The target is a putative periplasmic or secreted lipoprotein from Beggiatoa.

Target sequence: MPPVPALSALEVIRKFQRLGWVIRRQTGSHIMMNKVGHPALLVVPNHPEVARGTLRGLIRVAGLTVEEFIKA

Starting minibinder: DNLSPEERAARRALFRLVMAAARRVLADEVRRVRRRAREELGAGPTDPGVQRKIRRELREFAESVVELHEHHFGPEAGARAAAYLRALQ

This is the structural model for those sequences.
């Protein structure tokens, strides 16, 4: 199982967008995304580096493996 | 709706994952606000400006989470999110 990468908020959002997630709300500190057919929200912190534990949680909420997320 | 007990349990588990992930983000943001205030301004955690910024962040976060759950998943989901966030206070 590959380790969770160190990515910026922008990189994280772009990967989730390629996987079908859409931005629904953006505040100064958070971006919130959802996906049609998936009954969950992603809350992405707007940081230059997203903590790996936080990203692991987002990947789990999205129903993805780390590998699927990395390949996006 | 006519969800089976298993489907309903899965929906509750996913909601808890969503809210746990959201709490982690919020807690990290509060820590970042406090760290920045200390490092850039010499302001401690009881400084009124720091506390105002944290209260604003908490309010905006809670409003966004509740509104998005209600809008996309219905009024019961919104109410559940609101109750969960109140229990943090």
């Amino acid at each position: 199982m590959p380790p969770v990468p160190a990515l910026s908020a922008l990189e994280v959002i772009r990967k989730f967008q390629r996987l079908g997630w859409v931005i629904r709300r953006q505040t100064g500190s958070h971006i919130m995304m959802n996906k049609v057919g998936h009954p969950a929200l992603l809350v992405v912190p707007n940081h230059p580096e997203v903590a790996r534990g936080t990203l692991r949680g987002l990947i789990r909420v999205a129903g993805l493996t780390v590998e699927e997320f990395i390949k996006a | 709706d006519n969800l089976s007990p298993e489907e309903r349990a899965a929906r509750r588990a996913l909601f808890r994952l969503v809210m746990a992930a959201a709490r982690r983000v919020l807690a990290d943001e509060v820590r970042r606000v406090r760290r920045r205030a200390r490092e850039e301004l010499g302001a401690g955690p009881t400084d009124p400006g720091v506390q105002r910024k944290i209260r604003r962040e908490l309010r905006e976060f809670a409003e966004s989470v509740v509104e998005l759950h209600e809008h996309h998943f219905g009024p019961e989901a919104g109410a559940r999110a609101a109750a969960y966030l109140r229990a943090l206070q």

All structures and binding effects described here are computed predictions, not measurements.

## Step 1: L17A

Does L17A, in helix 1 of the starting binder, compromise binding?

Result: Yes, predicted binding is severely compromised. L17 only grazes target R60 and V61, and the variant has no reliable bound model, so contacts cannot explain so large a loss. The starting design remains the baseline, the best design so far, on which each step builds.

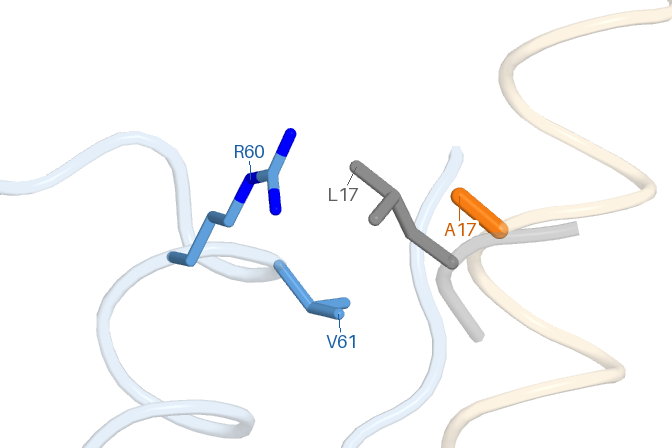
L17A beside target R60 and V61, with the old side chain gray, the new one orange and target residues blue. These views use one predicted model apiece and draw its polar contacts as dashes; some don't hold up in repeat predictions, and the text doesn't count them.

## Step 2: L17P

Does L17P leave binding better or worse than the baseline?

Result: Far worse, by prediction. Again the binder cannot be placed with confidence. Proline may distort helix 1, although alanine's failure suggests that losing leucine is costly in itself.

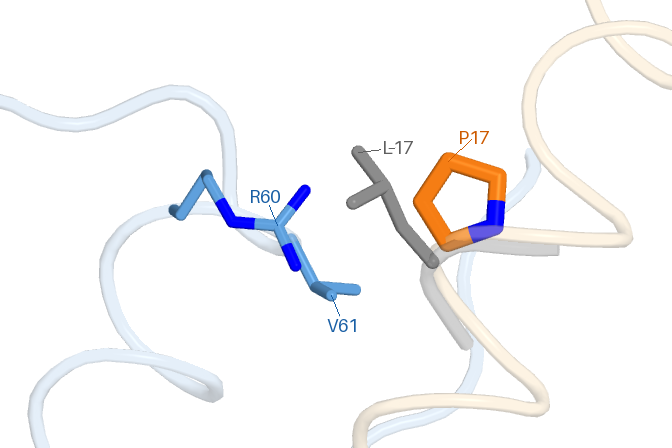
L17P near target R60 and V61.

## Step 3: F73Y

Is F73Y, in helix 2, bad news for binding?

Result: No, good news: predicted binding rises sharply. Tyrosine keeps phenylalanine's packing against target P39 and A40 and adds hydrogen bonds to target N34 and the A40 backbone. Its hydroxyl probably satisfies polar groups bordering this nonpolar patch. F73Y joins the baseline.

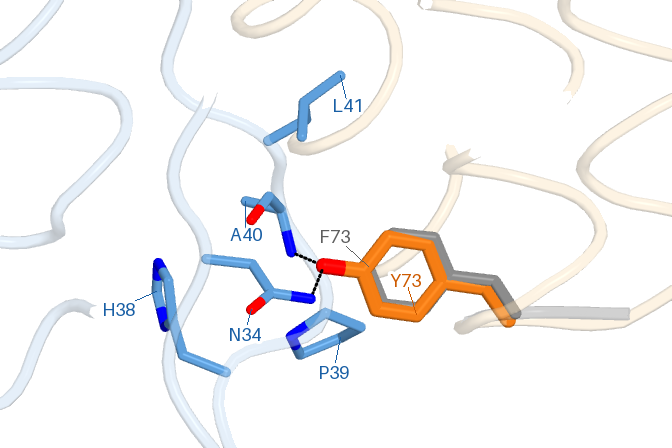
F73Y among target N34, P39, A40 and L41.

## Step 4: F61V

Does F61V, in helix 2, enhance affinity over the baseline?

Result: No, predicted affinity is comparable. Valine still rests against target H30 and M32 but loses the ring's contact with target V43, which appears dispensable. The substitution is not kept here.

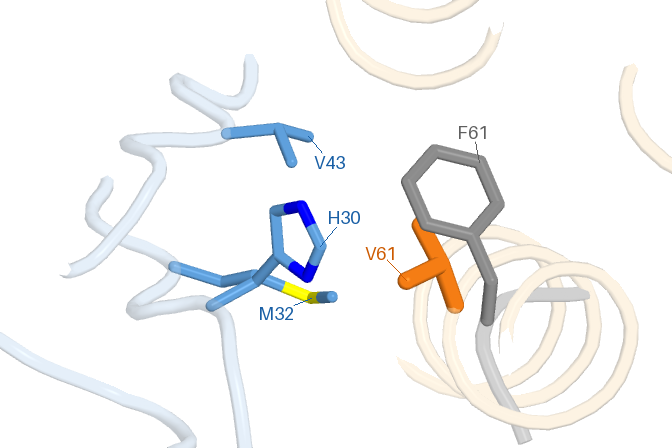
F61V facing target H30, M32 and V43.

## Step 5: H69Y

How does H69Y, in helix 2, rate as a change to binding?

Result: Harmful, the prediction suggests. Both side chains lie against target L41, but binder Y73 loses its packing with target A40. The larger ring may disturb that neighbor.

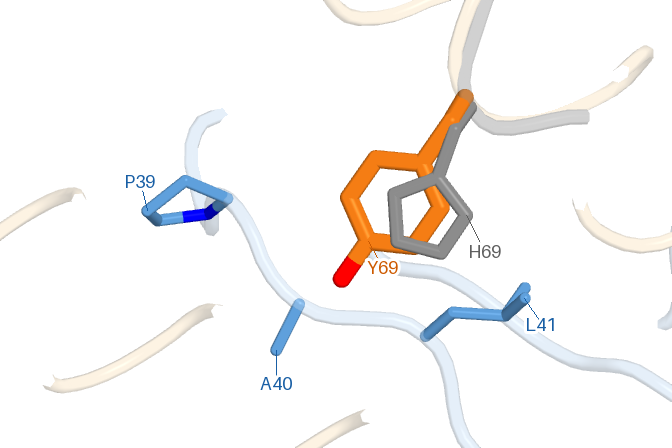
H69Y near target P39, A40 and L41.

## Step 6: F61Y

Does F61Y compromise binding?

Result: Yes, modelled binding is badly compromised, and no dependable complex emerges. F61 sits against target H30, M32 and V43. Since the smaller valine is tolerated, this site may lack room or a polar partner for an added hydroxyl.

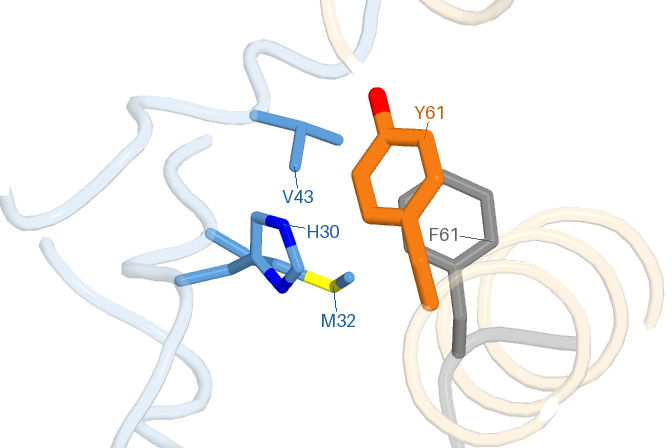
F61Y beside target H30, M32 and V43.

## Step 7: A21G, R24Y and V25S

Do A21G, R24Y and V25S, all in helix 1, leave binding better or worse?

Result: Much worse, as computed. In the baseline, A21 skims target G57 and V61, binder R24 meets target G53, and V25 contacts target V43 and P45. The variant has no convincing bound arrangement. Glycine could loosen the helix and serine removes nonpolar surface, but no single substitution can be blamed.

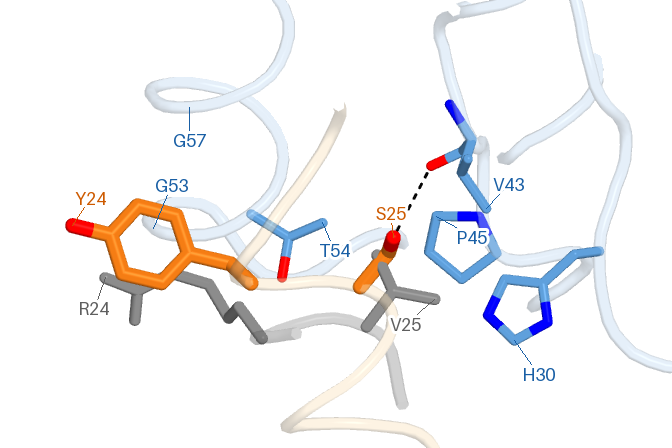
V25S and R24Y near target V43, P45, G53 and T54.

## Step 8: S64R

Is S64R, in helix 2, bad news for binding?

Result: Yes, predicted binding suffers greatly. Serine touches target M32, while arginine also reaches target T27 and R25. Repulsion between the two arginines probably outweighs the extra packing. Binder R24 also loses contact with target G53.

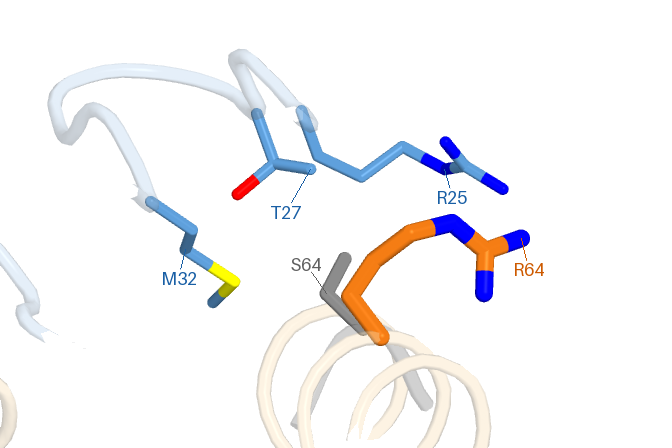
S64R beside target R25, T27 and M32.

## Step 9: E29R

Does E29R, in helix 1, enhance affinity?

Result: No, expected affinity is greatly diminished. Glutamate's hydrogen bond to target H47 gives way to packing against target S29, and binder Y73 loses its bond to target N34. The histidine may need a hydrogen-bond acceptor, which arginine's side chain cannot supply.

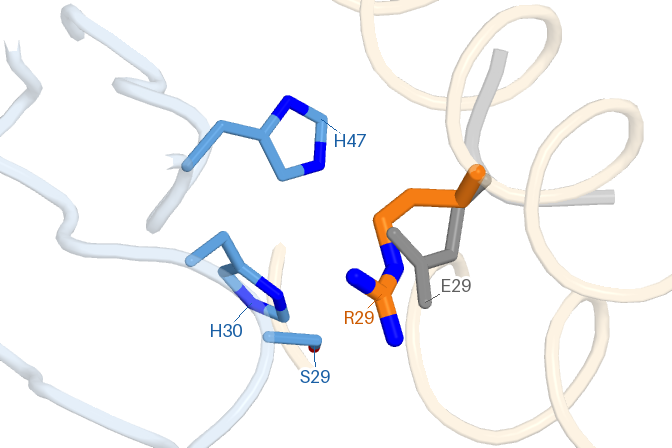
E29R near target S29, H30 and H47.

## Step 10: R24L, V25I and E70A

How do R24L and V25I in helix 1, with E70A in helix 2, rate for binding?

Result: Very harmful, according to the prediction. Binder position 24 gives up target G53, while isoleucine retains target V43 and P45 and adds T54. Position 70 has no persistent contact either way, and binder V18 loses target L41. Lost packing may contribute, but the individual effects cannot be separated.

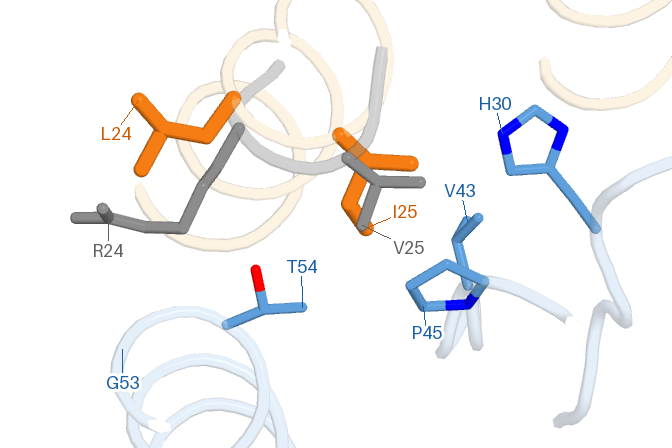
V25I and R24L near target V43, P45, G53 and T54.

## Step 11: L17F, E60Q and E67R

Do L17F in helix 1 and E60Q and E67R in helix 2 together compromise binding?

Result: Yes, predicted binding falls steeply, leaving no trustworthy bound model. In the baseline, L17 leans on target R60, E60 brushes target T27, and E67 forms a salt bridge with target R25. Reversing that last charge is a plausible cause, though it is not tested alone.

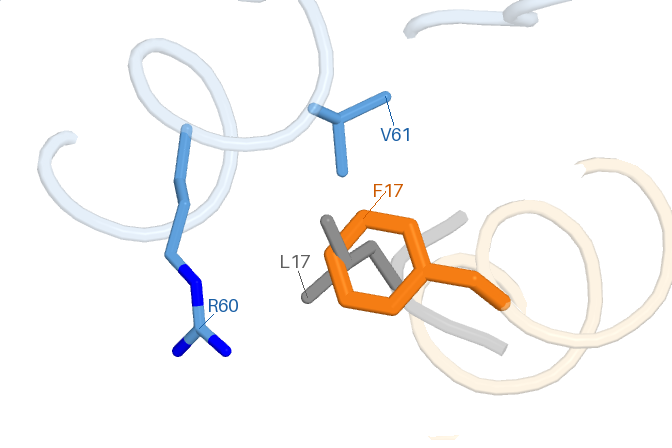
L17F beside target R60 and V61.

## Step 12: E57L

Does E57L, in helix 2, leave binding better or worse?

Result: Far worse, in the model. Glutamate hydrogen-bonds to target S29, which leucine hardly reaches. Trading a working polar contact for a poorly packed nonpolar group is the likely cost.

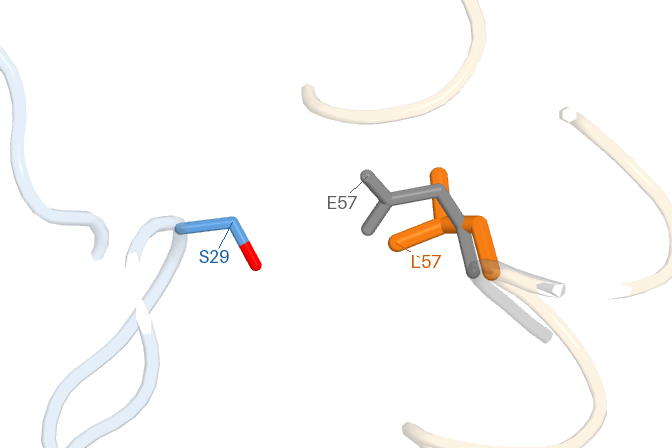
E57L next to target S29.

## Step 13: A21V

Is A21V, in helix 1, bad news for binding?

Result: No, good news: computed binding rises. Alanine only skims target G57 and V61, whereas valine settles against target G57 and L58. It probably fills space left by glycine's lack of a side chain on the target helix. A21V is carried forward.

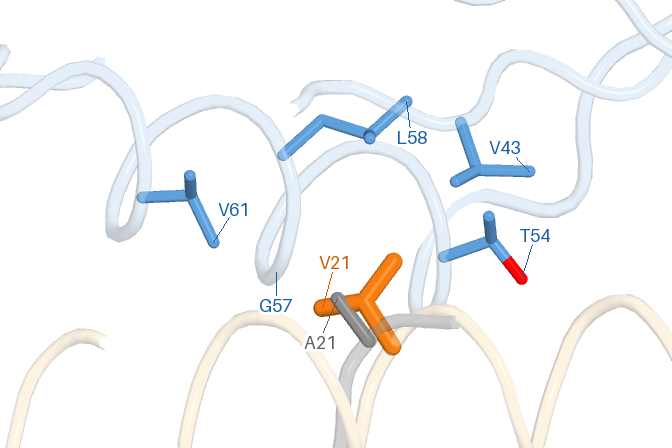
A21V facing target G57, L58 and V61.

## Step 14: F61V, S64D and L85F

Do F61V and S64D in helix 2, with L85F in helix 3, enhance affinity?

Result: Yes, predicted affinity is enhanced, and all three enter the baseline. Serine's hydrogen bond to target R25 and contact with target M32 are replaced by aspartate's salt bridge and packing with R25. Binder position 61 keeps only target H30, and position 85 makes no lasting contact before or after. Binder Y73 gains target L41, while binder L17 loses target V61. Charge pairing would fit the S64R result, but no variant isolates S64D.

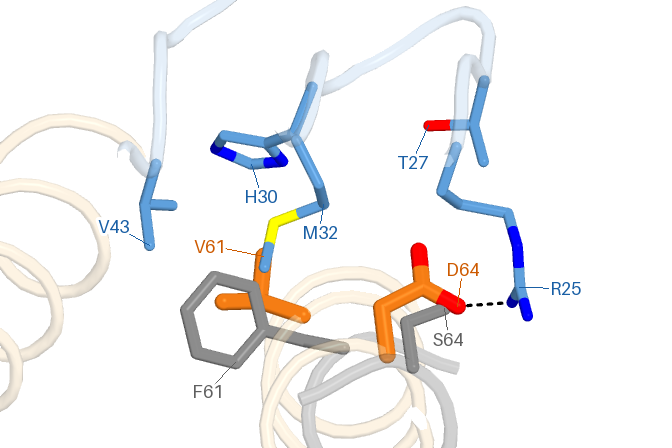
S64D and F61V near target R25, H30, M32 and V43.

## Step 15: R11D

How does R11D, in helix 1, rate for binding?

Result: Neutral, by prediction. Packing against target P39 fades to a light touch, while binder D28 gains a hydrogen bond to target H47. These changes may offset each other, or position 11 may matter little. The baseline stands.

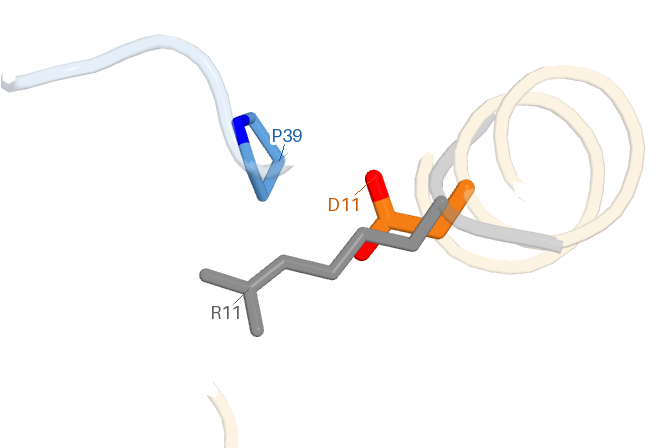
R11D beside target P39.

## Step 16: V25I

Does V25I alone compromise binding?

Result: Yes, modelled binding is compromised. Isoleucine keeps target V43 and P45 and adds T54, and binder L17 regains target V61. These gains do not explain the decline, though the site may be too snug for a larger residue.

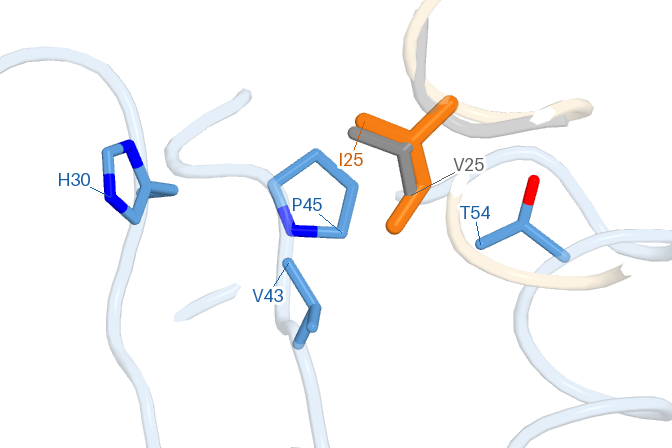
V25I among target H30, V43, P45 and T54.

## Step 17: E57K

Does E57K leave binding better or worse?

Result: Neither; predicted binding looks about equal, and E57 stays. Both residues merely brush target S29. Unlike in step 12, there is no hydrogen bond to lose, and lysine remains polar, either of which may explain the tolerance.

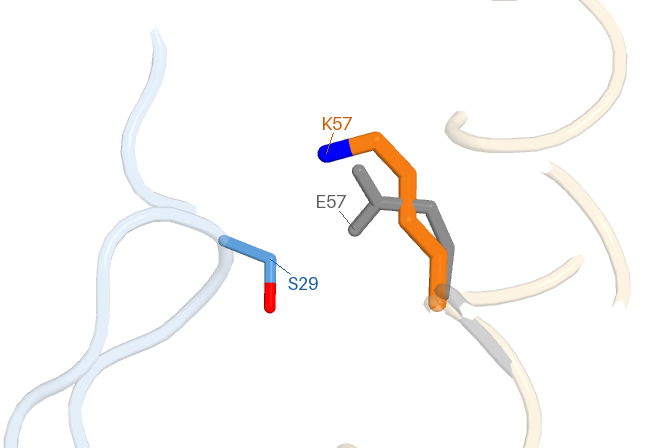
E57K next to target S29.

## Step 18: V25F

Is V25F bad news for binding?

Result: Yes, predicted binding suffers heavily. The ring extends beyond target V43 and P45 to S29 and H30, but binder R32 loses its hydrogen bond to target H47. As with isoleucine, extra bulk may strain the fit.

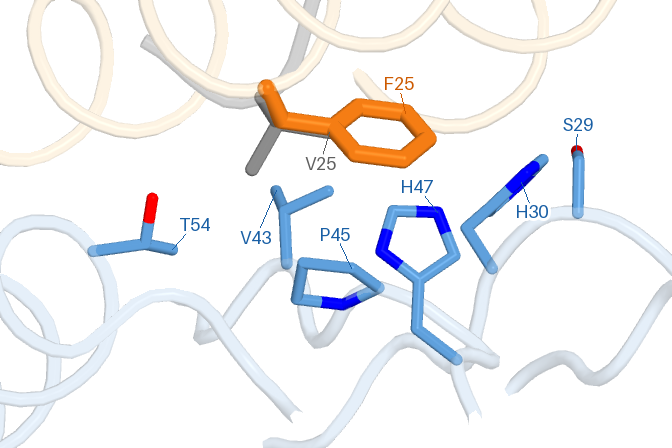
V25F among target S29, H30, V43, P45 and H47.

## The final design

The best design carries A21V, F61V, S64D, F73Y and L85F. It is predicted to bind far better than the start, with a confidently modelled interface.

Final sequence: DNLSPEERAARRALFRLVMAVARRVLADEVRRVRRRAREELGAGPTDPGVQRKIRRELREVAEDVVELHEHHYGPEAGARAAAYFRALQ

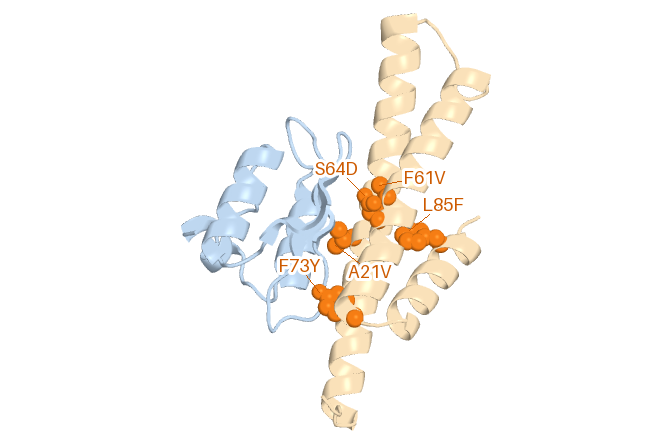
The final complex, with the target pale blue, the binder pale orange and side chains changed from the start as orange spheres.

The predictions favor closely fitted nonpolar side chains on binder helix 1: leucine at 17 by target R60, valine at 21 against target G57 and L58, and valine at 25 on target V43 and P45. Binder L14, V18, V65 and L68 add packing but are untested. Position 61 accepts valine or phenylalanine.

Around this packing, they favor matched polar partners: tyrosine at 73 for target N34 and the A40 backbone, glutamate at 29 for target H47, and probably acidic residues at 64 and 67 for target R25. Position 57 seems best kept polar.

They disfavor alanine or proline at binder position 17, extra bulk at 25, arginine at 29 or 64, leucine at 57, and tyrosine at 61 or 69.